# Substitutions in a minibinder against a Clostridium FMN reductase-like protein

The target was an NADPH-dependent FMN reductase-like domain-containing protein from Clostridium, possibly represented here by a single domain. The site examined lay mostly on helices, bordered by loops and a short stretch of strand.

Target sequence: MKKIIIINGSPNKEGHTNKIVDSILEGINPNVEIKHINCYDMNINPCIDCKYCSKVLGECSIKDSMTDIYKHIQECDIIILASPMYFGMFPSPLKSLIDRCQVLWSKKFIFKQNTKERKQGIFIFNGGSSWNNMFNPMETIGKYFFNTLNCDISFKLYIDNTDINYNYINKHYDDILRCQNMINVEVH

Starting minibinder, 63 residues: SYAEAVRRLDPDDPAIPEILKAIMMSQFRTGLPPTDDEIEVFREVAERAPDTPEGELGRQMLS

Predicted structure:
Amino acid sequence: MKKIIIINGSPNKEGHTNKIVDSILEGINPNVEIKHINCYDMNINPCIDCKYCSKVLGECSIKDSMTDIYKHIQECDIIILASPMYFGMFPSPLKSLIDRCQVLWSKKFIFKQNTKERKQGIFIFNGGSSWNNMFNPMETIGKYFFNTLNCDISFKLYIDNTDINYNYINKHYDDILRCQNMINVEVH
Amino acid sequence: SYAEAVRRLDPDDPAIPEILKAIMMSQFRTGLPPTDDEIEVFREVAERAPDTPEGELGRQMLS
């Protein structure tokens, strides 16, 4: 059974990010194990730059929700990074999760524990307004983040203008279907 | 240029990770797409050392 982890930066369970994620999950094969990490529901302290993870393989000096999150990331086959844009970037609890993955970066780049197995990954980013390249900072960080997790980027779903387009699910219906199809190929 | 520097280094030279870190910090600071020089660095590391962390990073950033 394939395992999907959803790393969700939205504080609002009734918000646009969760509606988009729910729309995707409605069309995928139900024979999957899903772990939903809602960053605002977790105890994720920010990285304090202590350098402990550069000296002790696979461990952070801070013991909190990240301790189990590292295990869920390691065990999954598919990673969905789902987030609204807050001030041009990920909301701070999600950015704290990303920063705390310095543990996995050190494992890969300092301790040279690199595997050939690649996870498959999806970006789901949404924003209230629209401008050229609005998601580029999130995408750039997302690429570095997924590389740290040995995760390829299989799909990107960027939904803008959520402040004015009440019908964004229907507007992006074809993209949502393509995302579901990609996930369904991976889980079969 | 970073691409010229990378070409002169052995594929396992520790200066290569430092060049990749400098590129990453520039992208974070500016928010701009990678320059042609930065794209060529990603291509060089992906081609010369594809099964290393540096090579995988290069490939990911080109994807």

All structures and effects on binding were computed, and none was measured. Each design was made from, and compared with, the best one so far, called the working design. Substitutions always refer to the binder.

## p.Pro53Ile + p.Met61His

Both substitutions fell in helix 4. The starting binder had no reliable placement on the target, so neither old residue had known partners. This design was predicted to bind more loosely than the start. It also lacked a dependable pose, leaving no contacts to explain the result, and it was dropped.

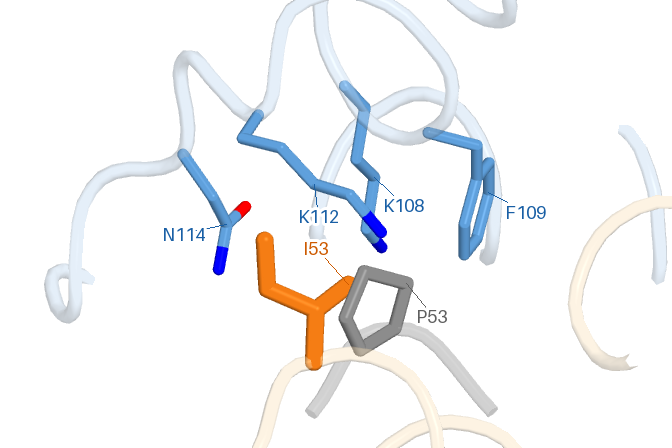
Close-up of p.Pro53Ile near target Lys108, Phe109, Lys112 and Asn114, with the old side chain gray, the new one orange and target residues blue. In every panel, a dashed line is a polar contact in that particular model; the text follows the consensus of the predictions, so the two can differ.

## p.Met24Phe

A rigid aromatic ring replaced the flexible Met24 of helix 2, whose contacts were unknown. The modelled complex was likely looser than with the starting binder. Its placement stayed uncertain, so no structural reason could be given, and Met24 remained.

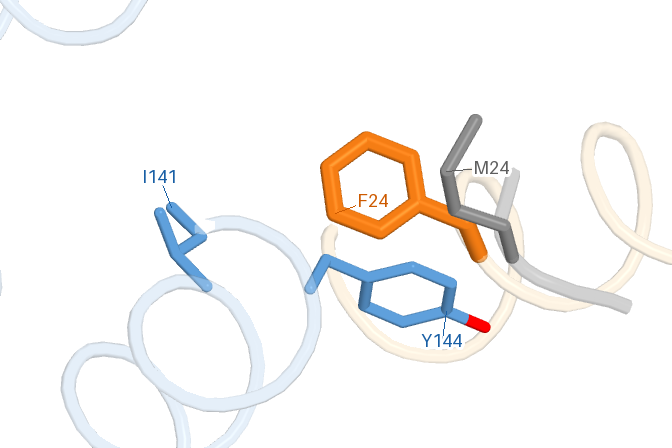
Close-up of p.Met24Phe with target Ile141 and Tyr144.

## p.Gln27Arg + p.Phe28Arg + p.Asp51Thr

Two arginines entered helix 2 and a loop lost an aspartate, all at positions without established contacts. With these in place, the binder was predicted to underperform the start. All three made it more positive, but without a trustworthy pose, charge was only a possible explanation. None was kept.

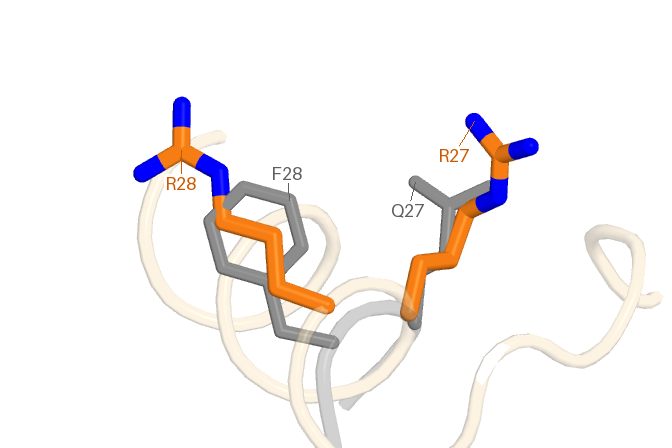
Close-up of p.Phe28Arg and p.Gln27Arg, with no target residue near enough to be drawn.

## p.Pro17Ala + p.Met24Gln

Pro17 and Met24, both in helix 2, had no assignable partners. After this pair of substitutions, predicted binding improved, and a credible pose emerged. Gln24 lay against target Tyr144, while Ala17 made no consistent contact. Alanine generally suits helices better than proline, so it may have helped indirectly, though the two effects were not separated. This became the working design.

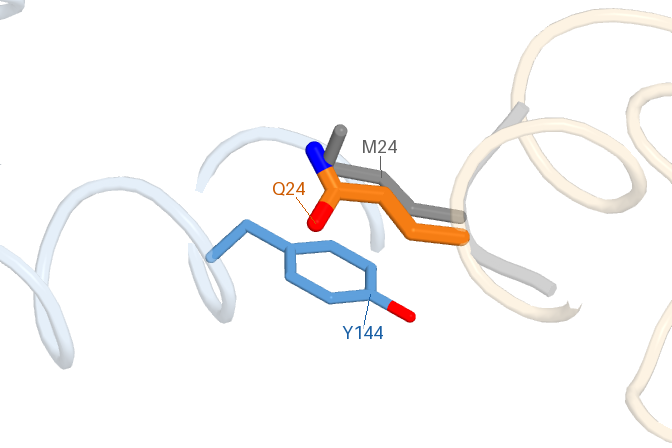
Close-up of p.Met24Gln with target Tyr144.

## p.Gln24Leu + p.Phe28His + p.Pro53Glu

Gln24 had rested on target Tyr144, Phe28 on Ile141 and Tyr144, and Pro53 on Lys108 and Phe109. This design was predicted to bind far more loosely than the working design, and its pose became unreliable. Disturbing packing in helices 2 and 4 at once may have been too much, but no single substitution could be blamed. All were discarded.

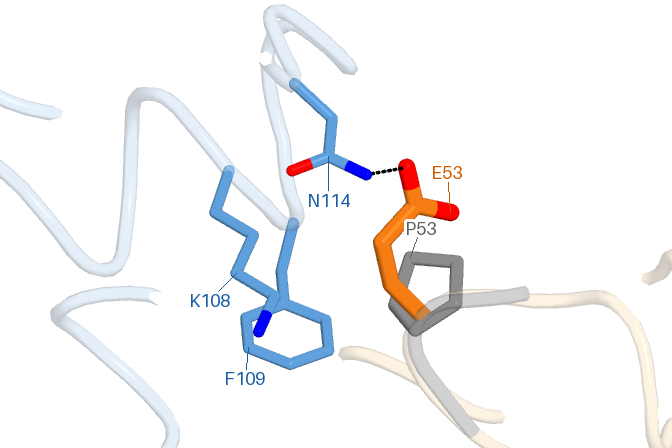
Close-up of p.Pro53Glu with target Lys108, Phe109 and Asn114.

## p.Arg59Ser + p.Ser63Tyr

Arg59, in helix 4, had formed a salt bridge with target Asp152 while sitting near the like-charged Arg118. The terminal Ser63 had made a backbone hydrogen bond to target Lys143. The new complex was computed to be looser, with no dependable placement. Either the lost salt bridge or a bulky ring at the chain end could have contributed. The pair was dropped.

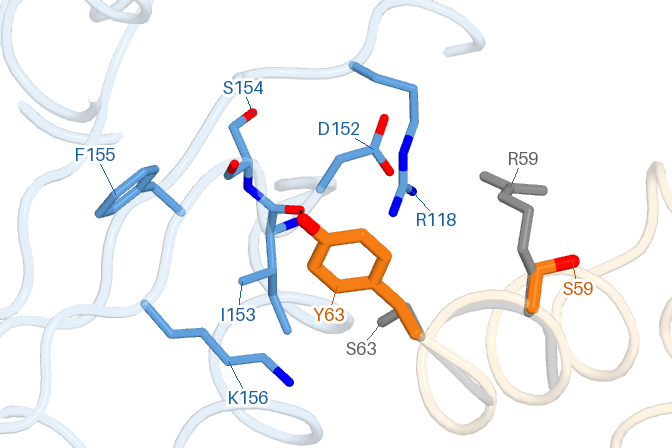
Close-up of p.Ser63Tyr and p.Arg59Ser with target Arg118, Asp152, Ile153 and neighbouring residues.

## p.Phe28Met + p.Arg59Thr

Phe28 had covered target Ile141 and Tyr144, and Arg59 had sat between Asp152 and Arg118. With both replaced, the binder was predicted to roughly match the working design. Met28 kept the same partners, Thr59 had no lasting contact, and binder Pro33 reached target Asn136.

Position 28 apparently did not need a ring, and at position 59 the lost attraction may have been offset by lost repulsion. This cast some suspicion on Tyr63 in the previous design. The working design stayed as it was.

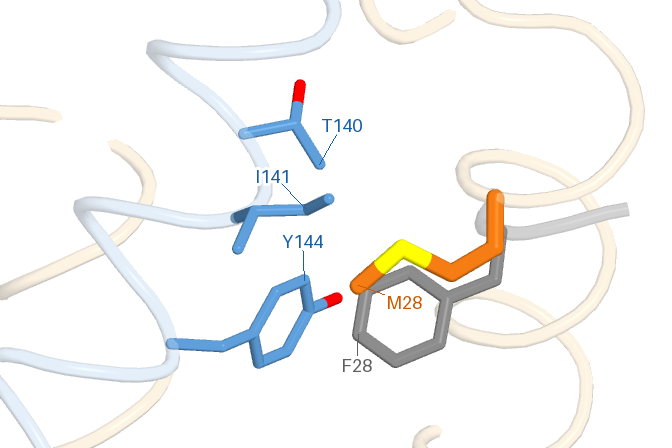
Close-up of p.Phe28Met with target Thr140, Ile141 and Tyr144.

## p.Ile23Val + p.Phe28Gly

In helix 2, Ile23 had only grazed target Tyr144, whereas Phe28 leaned on both Ile141 and Tyr144. Predicted binding fell sharply, and the binder could no longer be placed reliably. Glycine offers no side chain for packing and tends to destabilize helices, making it the likelier cause, although it was not tried alone. Neither substitution was kept.

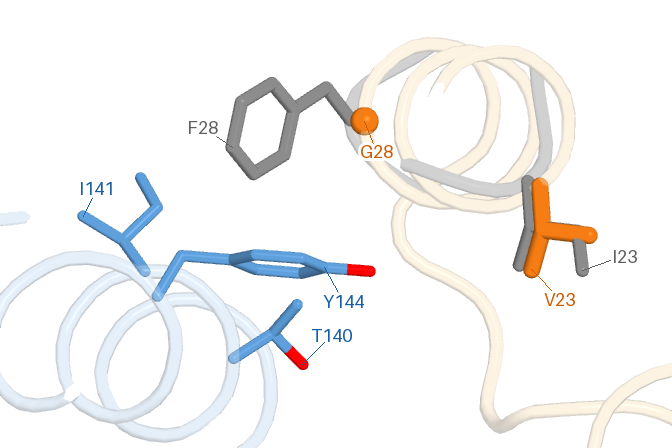
Close-up of p.Phe28Gly and p.Ile23Val with target Thr140, Ile141 and Tyr144.

## p.Ala5Leu + p.Gln60Ala

Ala5, in helix 1, had no regular partner. Gln60, in helix 4, had touched target Lys143, Asn147 and Ile153 and hydrogen-bonded to the backbone of Cys151. This design was predicted to bind about as well as the working design, and was not adopted.

Leu5 made no stable contact, and Ala60 retained only Asn147. Elsewhere, binder Phe28 gained target Thr140, and Pro33 gained Asn133 and Asn136. Either these compensated, or the glutamine had contributed little despite its hydrogen bond.

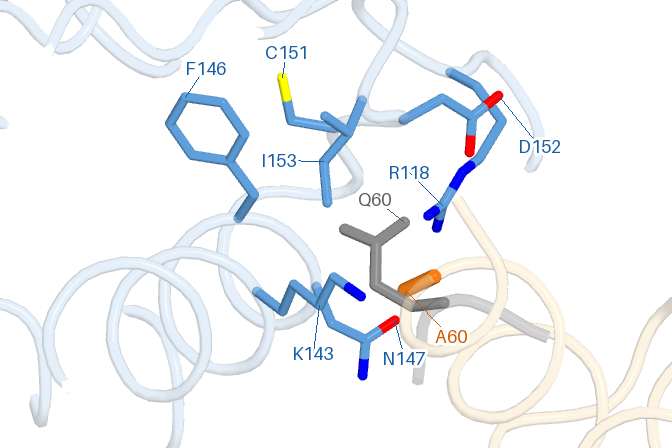
Close-up of p.Gln60Ala with target residues including Lys143, Asn147, Cys151 and Ile153.

## p.Gln24Met + p.Gln60Phe

Gln24 had touched target Tyr144, and Gln60 had sat among Lys143, Asn147, Cys151 and Ile153. With the original methionine back at 24 and a ring at 60, the modelled complex was likely tighter, and this became the working design.

Met24 reached target Trp105 as well as Tyr144. Phe60 kept the glutamine's packing partners without its hydrogen bond. Binder Lys21 also met Trp105, and Glu54 and Leu57 met Phe109, while Glu56 lost a hydrogen bond to Asn114 and Arg59 left Asp152 and Arg118. Broader nonpolar burial plausibly outweighed the lost polar contacts, though the credit could not be divided.

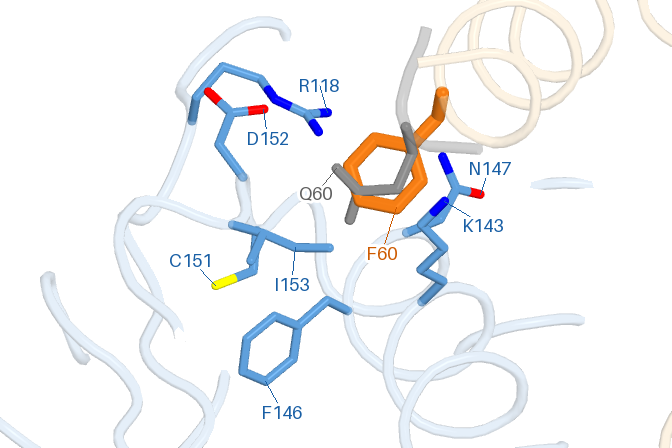
Close-up of p.Gln60Phe with target residues including Lys143, Phe146, Asn147 and Ile153.

## p.Phe28Glu

This substitution put a negative charge where a ring had rested on target Ile141 and Tyr144. With it in place, the binder was predicted to outbind the working design by a wide margin, and it was carried forward.

Glu28 still packed against Ile141 and formed a salt bridge with target Lys95, despite the nearby negative Asp99. Binder Phe60 also gained contact with Asp152. Glutamate probably offered both a carbon stem for packing, as methionine had, and a charged tip for Lys95. A position that looked hydrophobic thus had a charged partner within reach.

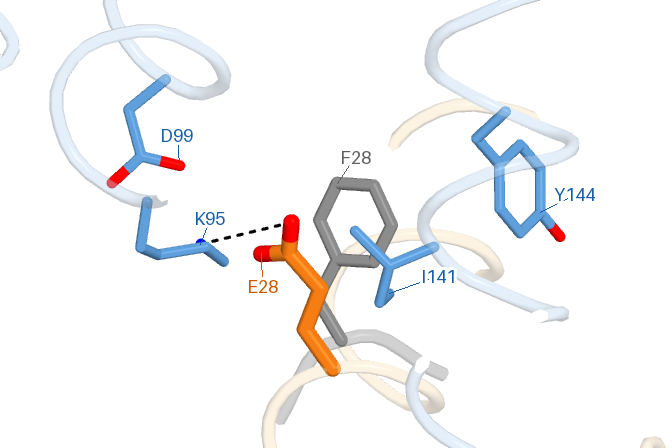
Close-up of p.Phe28Glu with target Lys95, Asp99, Ile141 and Tyr144.

## p.Lys21Tyr + p.Glu56Asp

Lys21, in helix 2, had touched target Trp105 close to the like-charged Lys51. Glu56, in helix 4, had formed salt bridges with target Lys108 and Arg118. Predicted binding was essentially unchanged, so the pair was not adopted here.

Tyr21 packed against Trp105 and Gln102 and hydrogen-bonded to the latter. Asp56 kept both salt bridges and added a hydrogen bond to Asn147. Binder Pro53 gained target Asn114, but Arg59 again approached Arg118. That repulsion may have offset the gains, though the contacts gave no clear explanation.

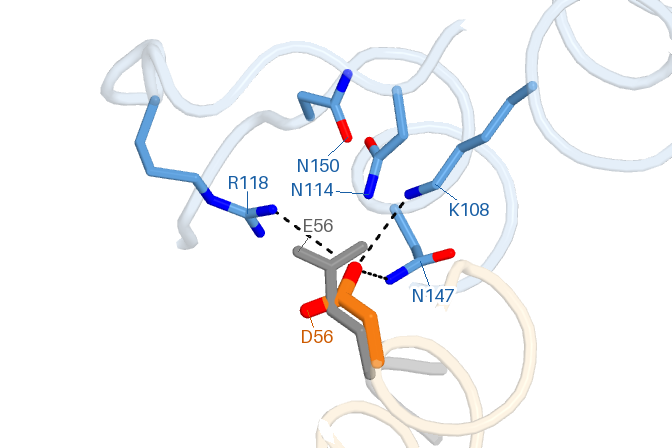
Close-up of p.Glu56Asp with target residues including Lys108, Arg118 and Asn147.

## p.Glu28Lys + p.Glu56Lys

Glu28 had paired with target Lys95, and Glu56 with Lys108 and Arg118. With both charges reversed, the binder was predicted to bind far more loosely and had no credible pose. Attraction had probably turned to repulsion in both places, although their shares were unknown. Both glutamates stayed.

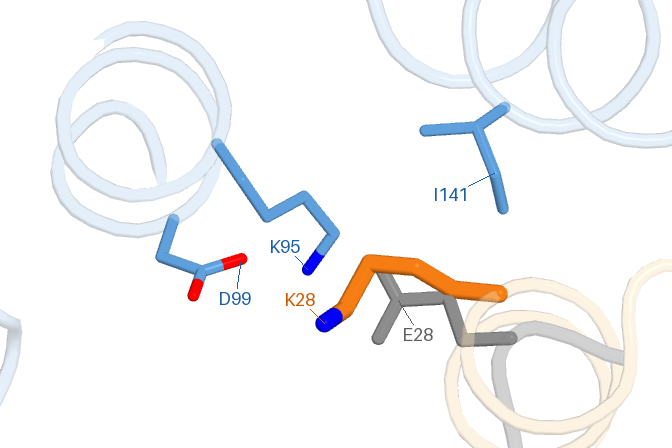
Close-up of p.Glu28Lys with target Lys95, Asp99 and Ile141.

## p.Lys21Tyr + p.Glu56Asp + p.Ser63Asp

The earlier pair returned with an aspartate at the chain end. Lys21 had lain against target Trp105 near Lys51, Glu56 had bridged Lys108 and Arg118, and Ser63 had made its backbone bond to Lys143. The modelled complex was likely tighter, and all three substitutions entered the working design.

Tyr21 and Asp56 repeated their earlier contacts, and Asp63 kept the backbone bond. Binder Phe60 added target Phe146 and Cys151, while Arg59 again neared Arg118. Because the pair alone had been neutral, p.Ser63Asp made the difference in this background. Its charge may have suited Lys143, but no new salt bridge appeared to support that idea.

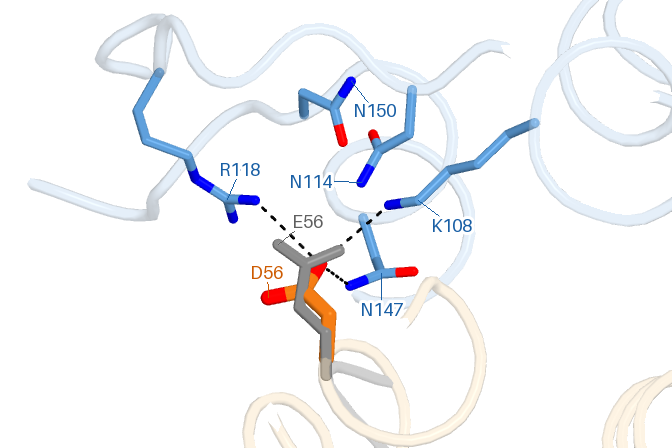
Close-up of p.Glu56Asp with target Lys108, Asn114, Arg118, Asn147 and Asn150.

## p.Tyr21Asp + p.Glu28Arg

Tyr21 had engaged target Gln102 and Trp105, and Glu28 had packed against Ile141 and Lys95, forming a salt bridge with the lysine. With these replaced, the binder was predicted to underperform the working design greatly, and was discarded.

Asp21 kept the Gln102 hydrogen bond and Trp105 contact but no longer packed on Gln102. Arg28 made a backbone hydrogen bond with Lys95 and another hydrogen bond with Gln102, losing the salt bridge and Ile141. Binder Phe42 gained target Tyr144, while Gln27 lost Thr140. The charge reversal was the likelier cause, consistent with the other designs carrying a positive residue at 28, although none changed that position alone.

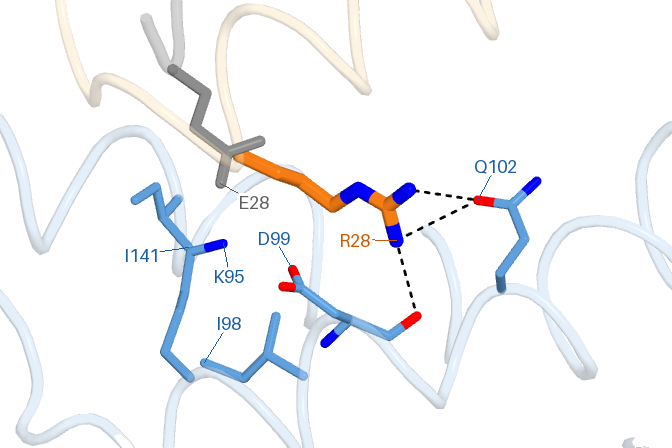
Close-up of p.Glu28Arg with target Lys95, Ile98, Asp99, Gln102 and Ile141.

## The resulting binder

The best design overall carried p.Pro17Ala + p.Lys21Tyr + p.Phe28Glu + p.Glu56Asp + p.Gln60Phe + p.Ser63Asp, with position 24 back at methionine. It was predicted to bind far better than the start, through a confidently modelled interface.

Final sequence: SYAEAVRRLDPDDPAIAEILYAIMMSQERTGLPPTDDEIEVFREVAERAPDTPEGDLGRFMLD

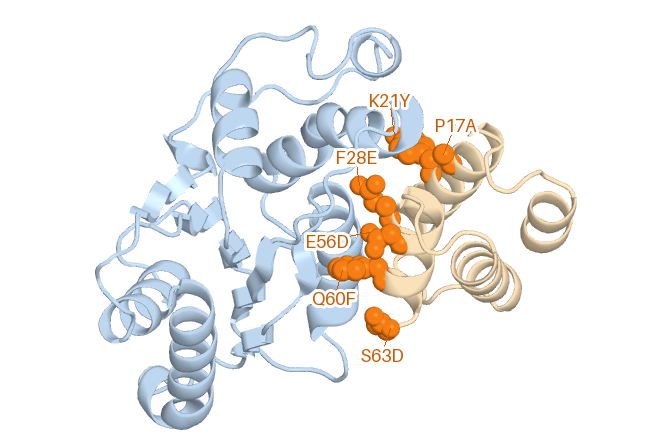
The whole final complex, with the target pale blue, the binder pale orange and side chains differing from the start as orange spheres.

## What this target wanted from a binder

The predictions favored nonpolar packing flanked by acidic side chains, carried by binder helices 2 and 4. The clearest preference was glutamate at 28, reaching target Lys95 while resting on Ile141. An acid at 56 paired with Lys108 and Arg118, Glu54 paired with Lys112, and aspartate was favored at 63 alongside Tyr21 and Asp56.

Between these charges, binder Met24, Gln27, Leu57 and Met61 surrounded target Tyr144, while Pro53 and Leu57 covered Phe109. The best designs had a large nonpolar ring at 60, among target Lys143, Phe146, Asn147 and Ile153. Tyrosine at 21 fitted against Gln102 and Trp105, though it showed no benefit that could be isolated.

The predictions disfavored designs with a positive charge at 28 or 56, or with glycine or histidine at 28, all of which were tried only in combinations. They also gave little reason to pursue hydrogen bonds for their own sake, since designs that added them did not consistently improve.